# Fitting an antibody to a Spo0A homolog

A phenylalanine sits on a helix beside two loops, in a patch of hydrophobic side chains bordered by charges. This site belongs to the stage 0 sporulation protein A homolog from Desulfosporosinus, and our binder is an antibody Fv. All structures and binding outcomes here come from computation, not experiment.

Target: MNINKINVLIADDNRAFNELLCEYLDCQNEIIVVGTAFDGLDAVDLIIKEEPDVVVLDIIMPKLDGVGVINKINSAKINRKPQFIMLSAMGDENITQQALDLGAKYFIQKPFDMDTLVNKIRELLYDKQLEVSA

Starting antibody: VH: DVQLQESGPGLVKPSQSLSLTCSVTGYPITEEDLFSWIRQFPGNKLEWMGYILFDQARLFNPSLKSRFSITRDTSKNQFFLKLNSVTTEDTATYYCTRTELGKRGFVFWGQGTSVTVSS VL: DIQLTQTTSSLSASLGDRVTISCRASQDIKNRLNWYQQKPDGTVKLLIYYASNLQSGVPSRFTASGSGRDYSLAISNLEQEDIATYFCQQTKSFPPTFGGGTKLEIK

Backbone model:
Amino acid sequence: MNINKINVLIADDNRAFNELLCEYLDCQNEIIVVGTAFDGLDAVDLIIKEEPDVVVLDIIMPKLDGVGVINKINSAKINRKPQFIMLSAMGDENITQQALDLGAKYFIQKPFDMDTLVNKIRELLYDKQLEVSA
Amino acid sequence: DVQLQESGPGLVKPSQSLSLTCSVTGYPITEEDLFSWIRQFPGNKLEWMGYILFDQARLFNPSLKSRFSITRDTSKNQFFLKLNSVTTEDTATYYCTRTELGKRGFVFWGQGTSVTVSS
Amino acid sequence: DIQLTQTTSSLSASLGDRVTISCRASQDIKNRLNWYQQKPDGTVKLLIYYASNLQSGVPSRFTASGSGRDYSLAISNLEQEDIATYFCQQTKSFPPTFGGGTKLEIK
């Protein structure tokens, strides 16, 4: 486990957003994008395969929504549970609250400035470093 | 078919805010469309100012820090630039552009609007 | 930020000539480089994307190549409408950045 890096998986069905976010995160020294998914079922498969530290997860996606992804990962056999940062639009408050109740770490409302997301990921890297030193 | 046109004041005083409009015609803006502002200083230097992906996200050039914002008005098929606390160094021609992510290129450009920052 | 250098700021050539415009990046940009044409009236269009791919509607007399840090745009059989300033632009890292431009004049 690299204590100075944080592995991030992105799950969002908007291809332009997904690509832009991946490119921006790849520019951050401490962040490694380990995969991208465009629907919830692919997201589950990639989370199990890649075991990321953080999943940036859209609430509304085809095939399986964000709550469904968290439920499947909570039941999955994985060595370490990822932390979820949820992305949601205005009007999705009920499903967002369900994701938080299932253990999602943070929520960010769209539209947002990309630096807001980067700062949340950096907070989770700091938390990861504290866990190792304890 | 896609046409972009900038509009706004040609002269702004130092310390004030610069506001520009990009009007998009021939194409309804969607949440998968990535637009940008780019400016060209005297002497030809081009600077990318920021991206907006409508209803999704915004990304800004670090050189502009918190001075710069981009917003939109869906009812008019427009997006806007706001640059606070301008100085004479913000004198430039301002372009709005549409990006094609597969090419990562600024494919559609407006005609540009000249802005002078002067007392 | 990745810097792009176009060491030739201006060049002059005759109709029918072939010219080459260079762009050097401050680091390896892995072919993530575009070329733009800015006409004297200020209109800008994309010519080349991803180092060598010709944008739709651009004449085949425009070609481009390069890798790593070194890239070039070539224009064959120069025509009057090729009077413009040519810019390279990298897409490898944020922020995207541009070269200083090379102004082409035709005698």

Numbering runs sequentially along each chain. Antibody residues carry VH or VL, and unprefixed residues are the target's. Each variant is compared with the parent sequence, the best design so far.

## The Lys110 loop and the Tyr24 helix

Problem: What does VH Q56V + L101V do?

Solution: Predicted affinity holds steady. In CDR-H2, VH Val56 loses glutamine's hydrogen bond to Lys110 but adds packing against Phe17 and keeps the backbone bond to Phe112. In CDR-H3, VH Val101 touches Glu19 as well as Ala16. Gains may offset the loss.

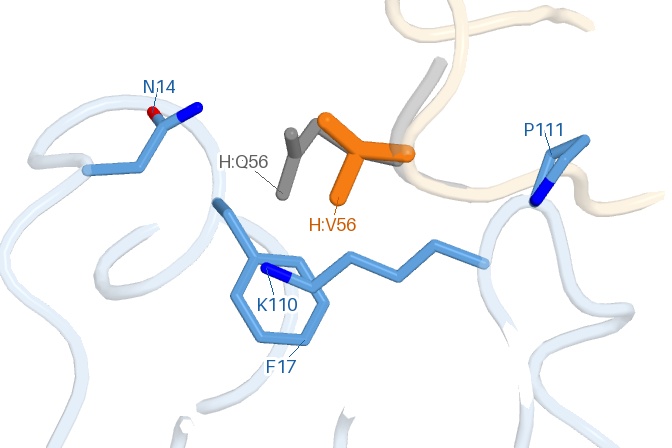
VH Q56V near Phe17 and Lys110, with the old side chain gray, the new one orange and target residues blue. Dashes in these pictures mark polar contacts in a single prediction; only those that persist from model to model count as bonds in the text.

Problem: How does VH D55V + VL F94L fare?

Solution: The modelled interaction gets much weaker. In CDR-L3, VL Phe94 spans Leu20, Glu23, Tyr24 and Cys27, and the smaller leucine misses Leu20. VH position 55 only grazes Lys110 and Pro111 either way, though losing its charge could also matter.

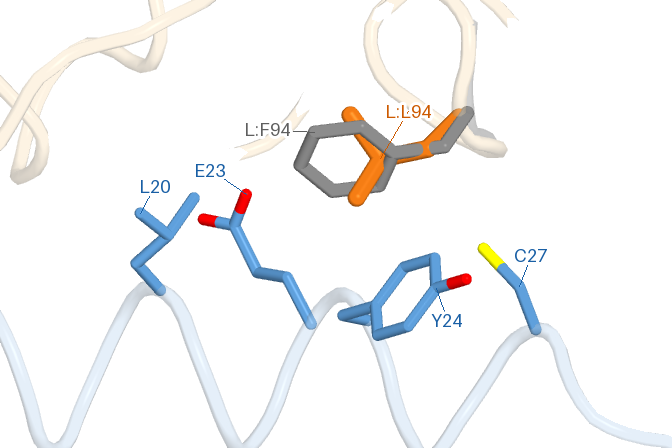
VL F94L beside Leu20, Glu23, Tyr24 and Cys27.

Problem: What about VH Y51F + L101D + VL S93N + F94P?

Solution: Predicted affinity barely moves. VL Pro94 keeps only Tyr24, VH Asp101 leaves Ala16, and VH Arg104 loses its Glu23 salt bridge. New packing, including VH Phe51 against Met114, may compensate, but the contacts do not fully explain this tolerance.

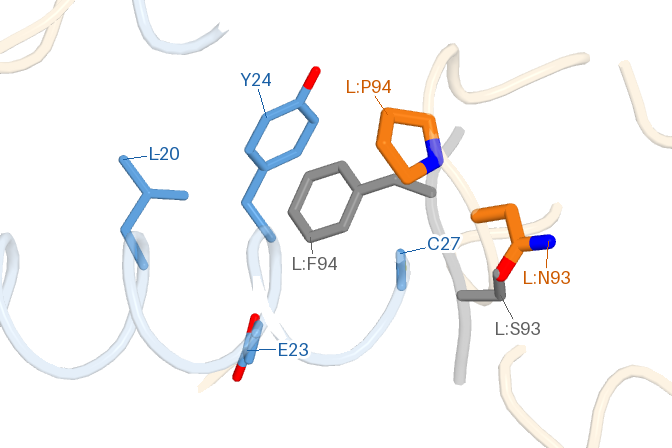
VL S93N + F94P facing Leu20, Glu23, Tyr24 and Cys27.

Problem: What follows from VH Q56E + VL F94M?

Solution: Predicted affinity falls sharply. VH Glu56 gains a salt bridge to Lys110 and a hydrogen bond to Asn14, but approaches Asp12, which may repel it. VH Glu31 loses its own bond to Asn14, and VL Met94 retains only Tyr24.

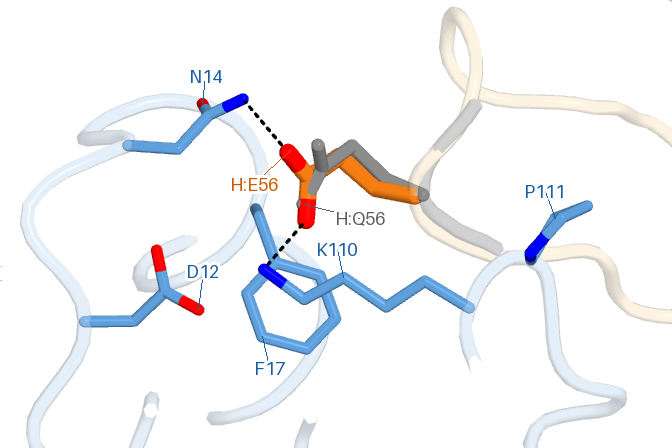
VH Q56E among Asp12, Asn14, Phe17 and Lys110.

## The surface around Phe17 and Leu20

Problem: What happens with VH Y51M + L53F + D55V + VL F94I?

Solution: The modelled interaction weakens greatly. In CDR-H2, VH Phe53 adds Leu20 to its Ala16 and Phe17 contacts, but VH Met51 lets go of Leu20. VL Ile94 reaches only Tyr24. Any of these changes could contribute.

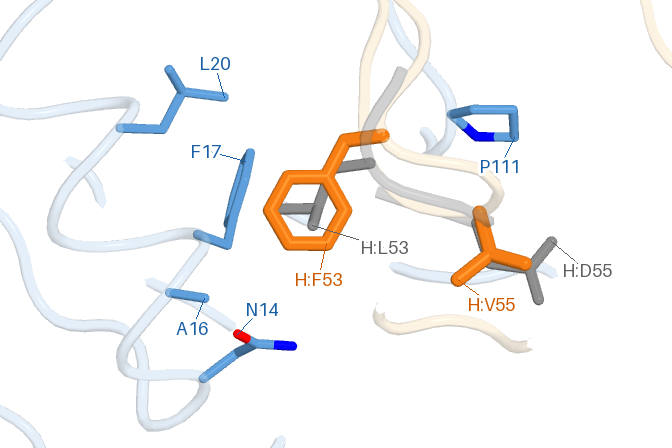
VH L53F + D55V near Ala16, Phe17, Leu20 and Pro111.

Problem: How does VH L53A + L59V + F60Y + R104N compare?

Solution: Predicted affinity drops steeply. VH Ala53 is too short to cover Ala16 and Phe17, and neutral VH Asn104 gives up the Glu23 salt bridge. These losses plausibly outweigh the new contact between VH Val59 and Leu20.

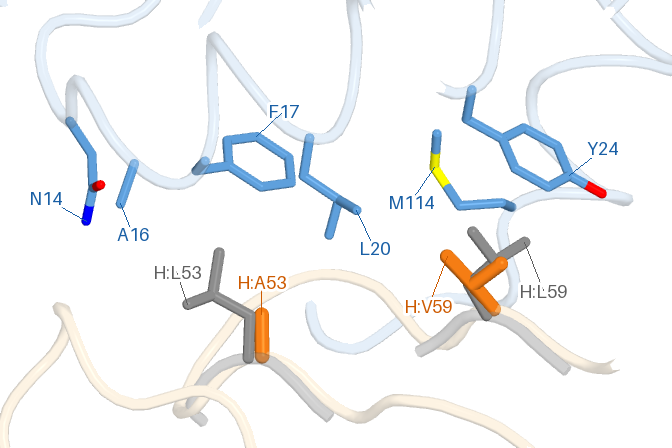
VH L53A + L59V beside Ala16, Phe17, Leu20, Tyr24 and Met114.

Problem: What comes of VH E32H + L59I?

Solution: The modelled interaction gets stronger, and this variant becomes the parent sequence. In CDR-H1, VH His32 rests against Asn14, which glutamate only brushed. In CDR-H2, VH Ile59 keeps Tyr24 and Met114 and adds Leu20, perhaps because it branches nearer the backbone. Either change could be responsible.

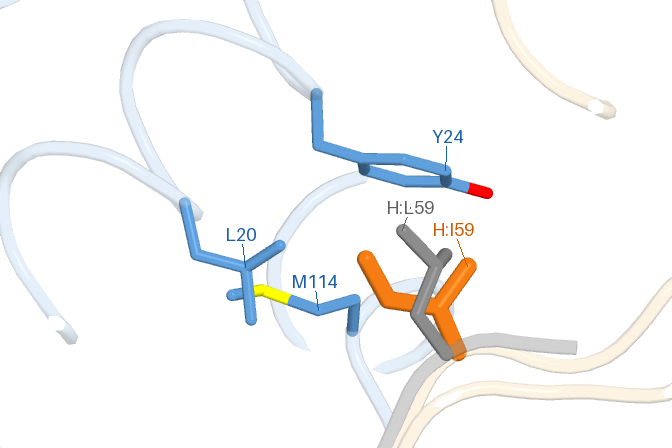
VH L59I with Leu20, Tyr24 and Met114.

Problem: What does VH L34H + L53T + A57L + VL F94W bring?

Solution: Predicted affinity falls heavily, with no reliable binding pose. In the parent sequence, VH Leu34 and VH Leu53 touch Leu20, while VH Ala57 fits against Phe17 and Met114. Added polarity or bulk may spoil that fit, but the new contacts are unknown.

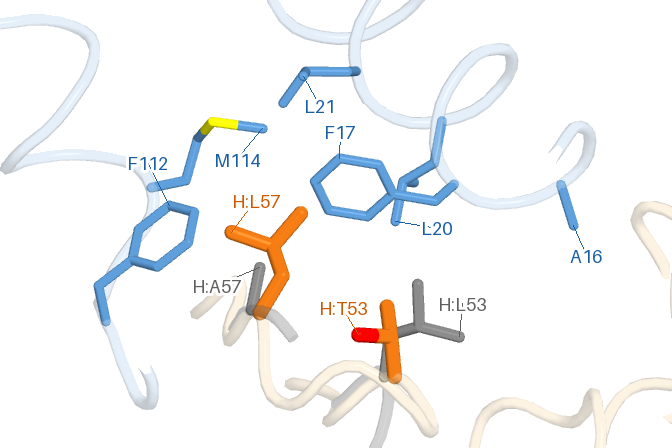
VH L53T + A57L near Ala16, Phe17, Leu20 and Met114.

Problem: What is the effect of VH L53H + G102H?

Solution: The modelled interaction is far weaker. VH His53 keeps Phe17 but loses Ala16 and Leu20, suggesting that a polar ring suits this hydrophobic surface poorly. VH His102 finds no stable partner, and the VH Glu31 bond to Asn14 disappears.

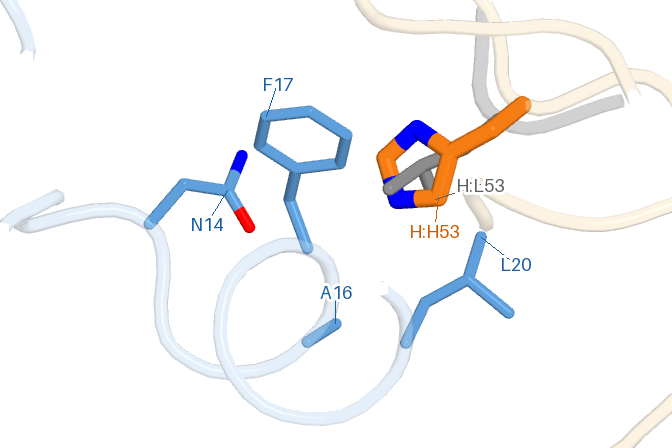
VH L53H beside Ala16, Phe17 and Leu20.

## The Phe112 backbone and nearby charges

Problem: How does VH Q56E + A57M + R58L + L101I turn out?

Solution: Predicted affinity falls a long way, and no pose can be trusted. In the parent sequence, VH residues 56 and 58 form backbone hydrogen bonds to the Phe112 and Met114 stretch. A long methionine between them might crowd this pairing, though the cause is uncertain.

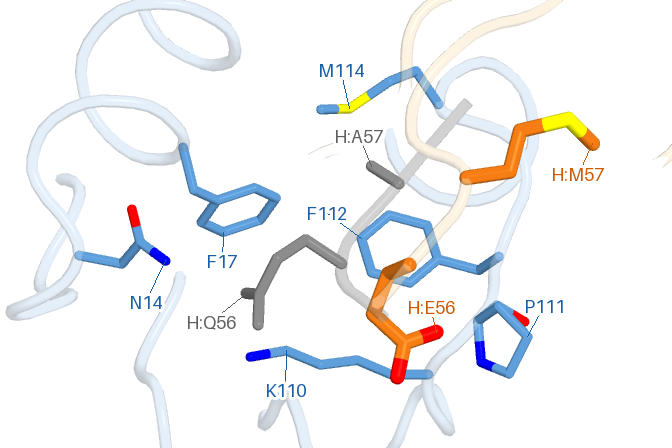
VH Q56E + A57M near Phe17, Lys110, Phe112 and Met114.

Problem: What does VH Q56R + L101I do?

Solution: The modelled interaction gets weaker. VH Arg56 forms salt bridges with the target's Asp12 and Asp58, but sits near the similarly charged Lys110, which may undercut them. VH Ile101 loses Glu19, and a salt bridge from framework VH Lys65 to Asp115 goes, although VL Arg32 gains one to Glu23.

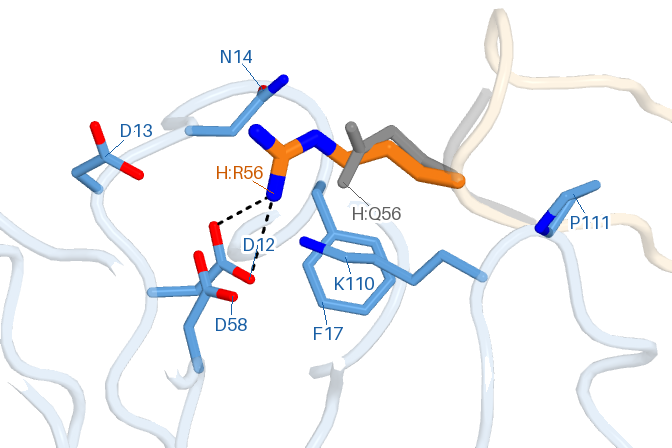
VH Q56R among the target's Asp12, Asp58 and Lys110.

Problem: And VH H32E + Q56R + I59L + L101I?

Solution: Predicted affinity falls markedly. VH Arg56 now reaches Asp13 too, still close to Lys110. VH Glu32 trades Asn14 packing for a bond to the Ala16 backbone, and VH Leu59 loses Leu20. These two reversions are all that separates this from the previous variant, supporting the value of VH His32 and VH Ile59 as a pair.

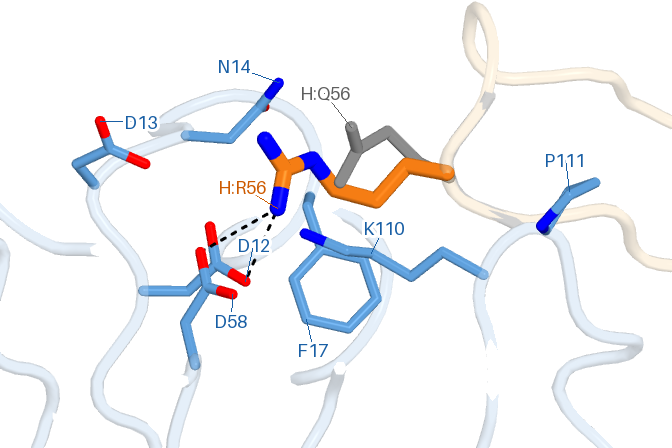
VH Q56R near the target's Asp12, Asp13, Asp58 and Lys110.

## Where the helix meets the loops

Problem: What results from VH L53Y + R58K + F60Y + VL S93V?

Solution: The modelled interaction gets considerably weaker. VH Tyr53 keeps leucine's packing and bonds to Asn14, VH Lys58 preserves the backbone bonds, and VH Tyr60 and VL Val93 settle against Asp113 and Cys27. However, VH Glu31 loses Asn14 and VH Leu34 loses Leu20, so the larger ring may displace its neighbors.

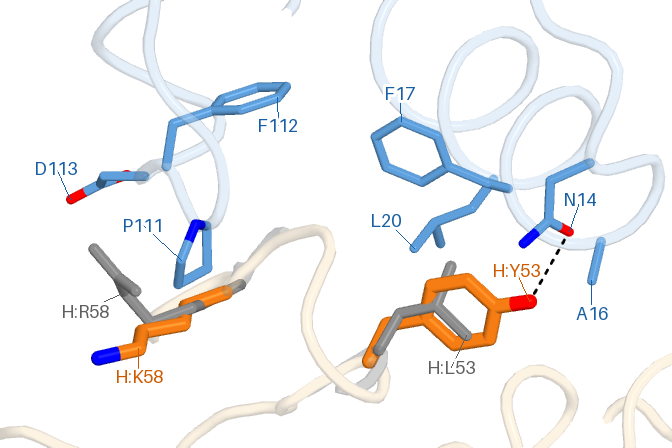
VH L53Y + R58K near Asn14, Phe17, Phe112 and Asp113.

Problem: How does VH E31D + L53I + Q56V + G102S fare?

Solution: Predicted affinity rises, making this the new parent sequence. VH Asp31 keeps the backbone hydrogen bond to Asn14, VH Ile53 covers the same surface as leucine, and VH Ser102 only skims Glu19. VH Val56 exchanges Lys110 for hydrophobic contact with Phe17, while VH Arg58 gains packing on Asp113. No single change can take the credit.

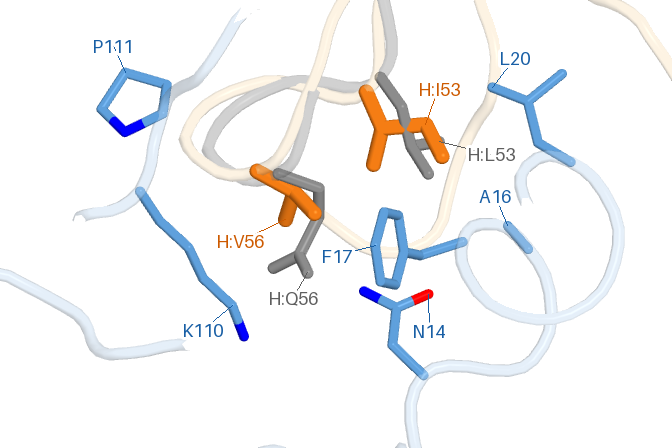
VH L53I + Q56V beside Ala16, Phe17, Leu20 and Lys110.

Problem: What about VH A57V + R58L + L101I + VL F94N?

Solution: The modelled interaction weakens substantially. VH Val57 keeps alanine's contacts, but VH Leu58, despite intact backbone bonds, stops packing against Phe112 and Asp113. VL Asn94 holds only Tyr24, VH Ile101 and VH Tyr51 lose Leu20, and VH Asp31 loses Asn14. The cost is probably shared.

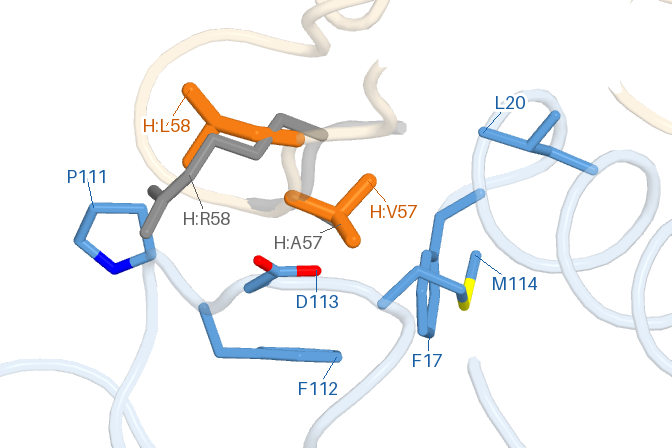
VH A57V + R58L near Phe17, Phe112, Asp113 and Met114.

Problem: What happens with VH I53L + F54G?

Solution: Predicted affinity is about the same, and the parent sequence stays. VH Leu53 loses Leu20, while small gains and losses occur elsewhere. VH position 54 makes no lasting contact before or after, which may explain why its ring can go.

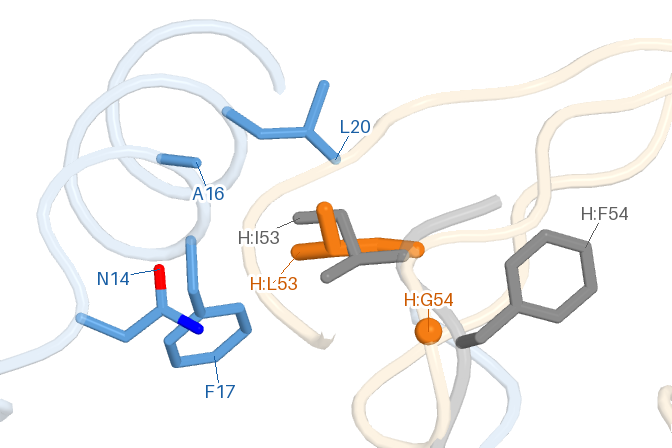
VH I53L + F54G near Ala16, Phe17 and Leu20.

## What this target wants

The best design carries VH E31D + E32H + L53I + Q56V + L59I + G102S. Its interface is confidently modelled, and its predicted affinity exceeds that of the start.

Final antibody: VH: DVQLQESGPGLVKPSQSLSLTCSVTGYPITDHDLFSWIRQFPGNKLEWMGYIIFDVARIFNPSLKSRFSITRDTSKNQFFLKLNSVTTEDTATYYCTRTELSKRGFVFWGQGTSVTVSS VL: DIQLTQTTSSLSASLGDRVTISCRASQDIKNRLNWYQQKPDGTVKLLIYYASNLQSGVPSRFTASGSGRDYSLAISNLEQEDIATYFCQQTKSFPPTFGGGTKLEIK

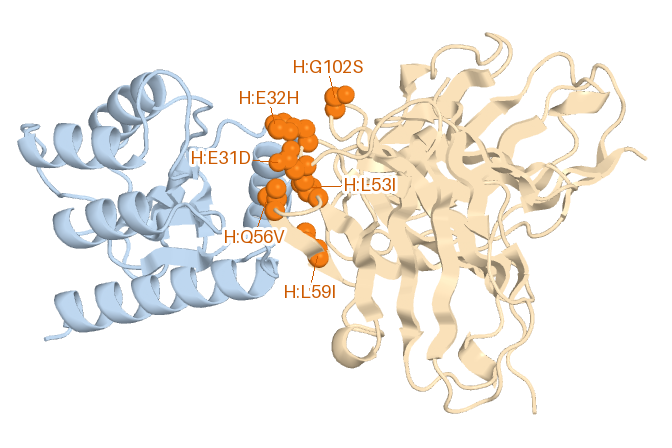
The final complex, with the target pale blue, the antibody pale orange and changed side chains as orange spheres.

The predictions favor hydrophobic coverage of Ala16, Phe17, Leu20, Tyr24 and Met114: isoleucine or leucine at VH 53, a small alanine at VH 57, and isoleucine at VH 59, paired with VH His32 against Asn14. VL Phe94 covers the helix broadly, though one variant tolerates proline there.

Along the Phe112 loop, they favor backbone hydrogen bonds from an uncharged VH 56 and from VH Arg58. At the edges, the best design bonds VH Asp31 to Asn14 and pairs VH Lys65 and VH Arg104 with acidic residues.

Most changes come in groups, so the warnings are inferences. The predictions argue against tiny, polar or aromatic residues at VH 53, bulk at VH 57, and either charge at VH 56, where a salt bridge comes with a like charge close by.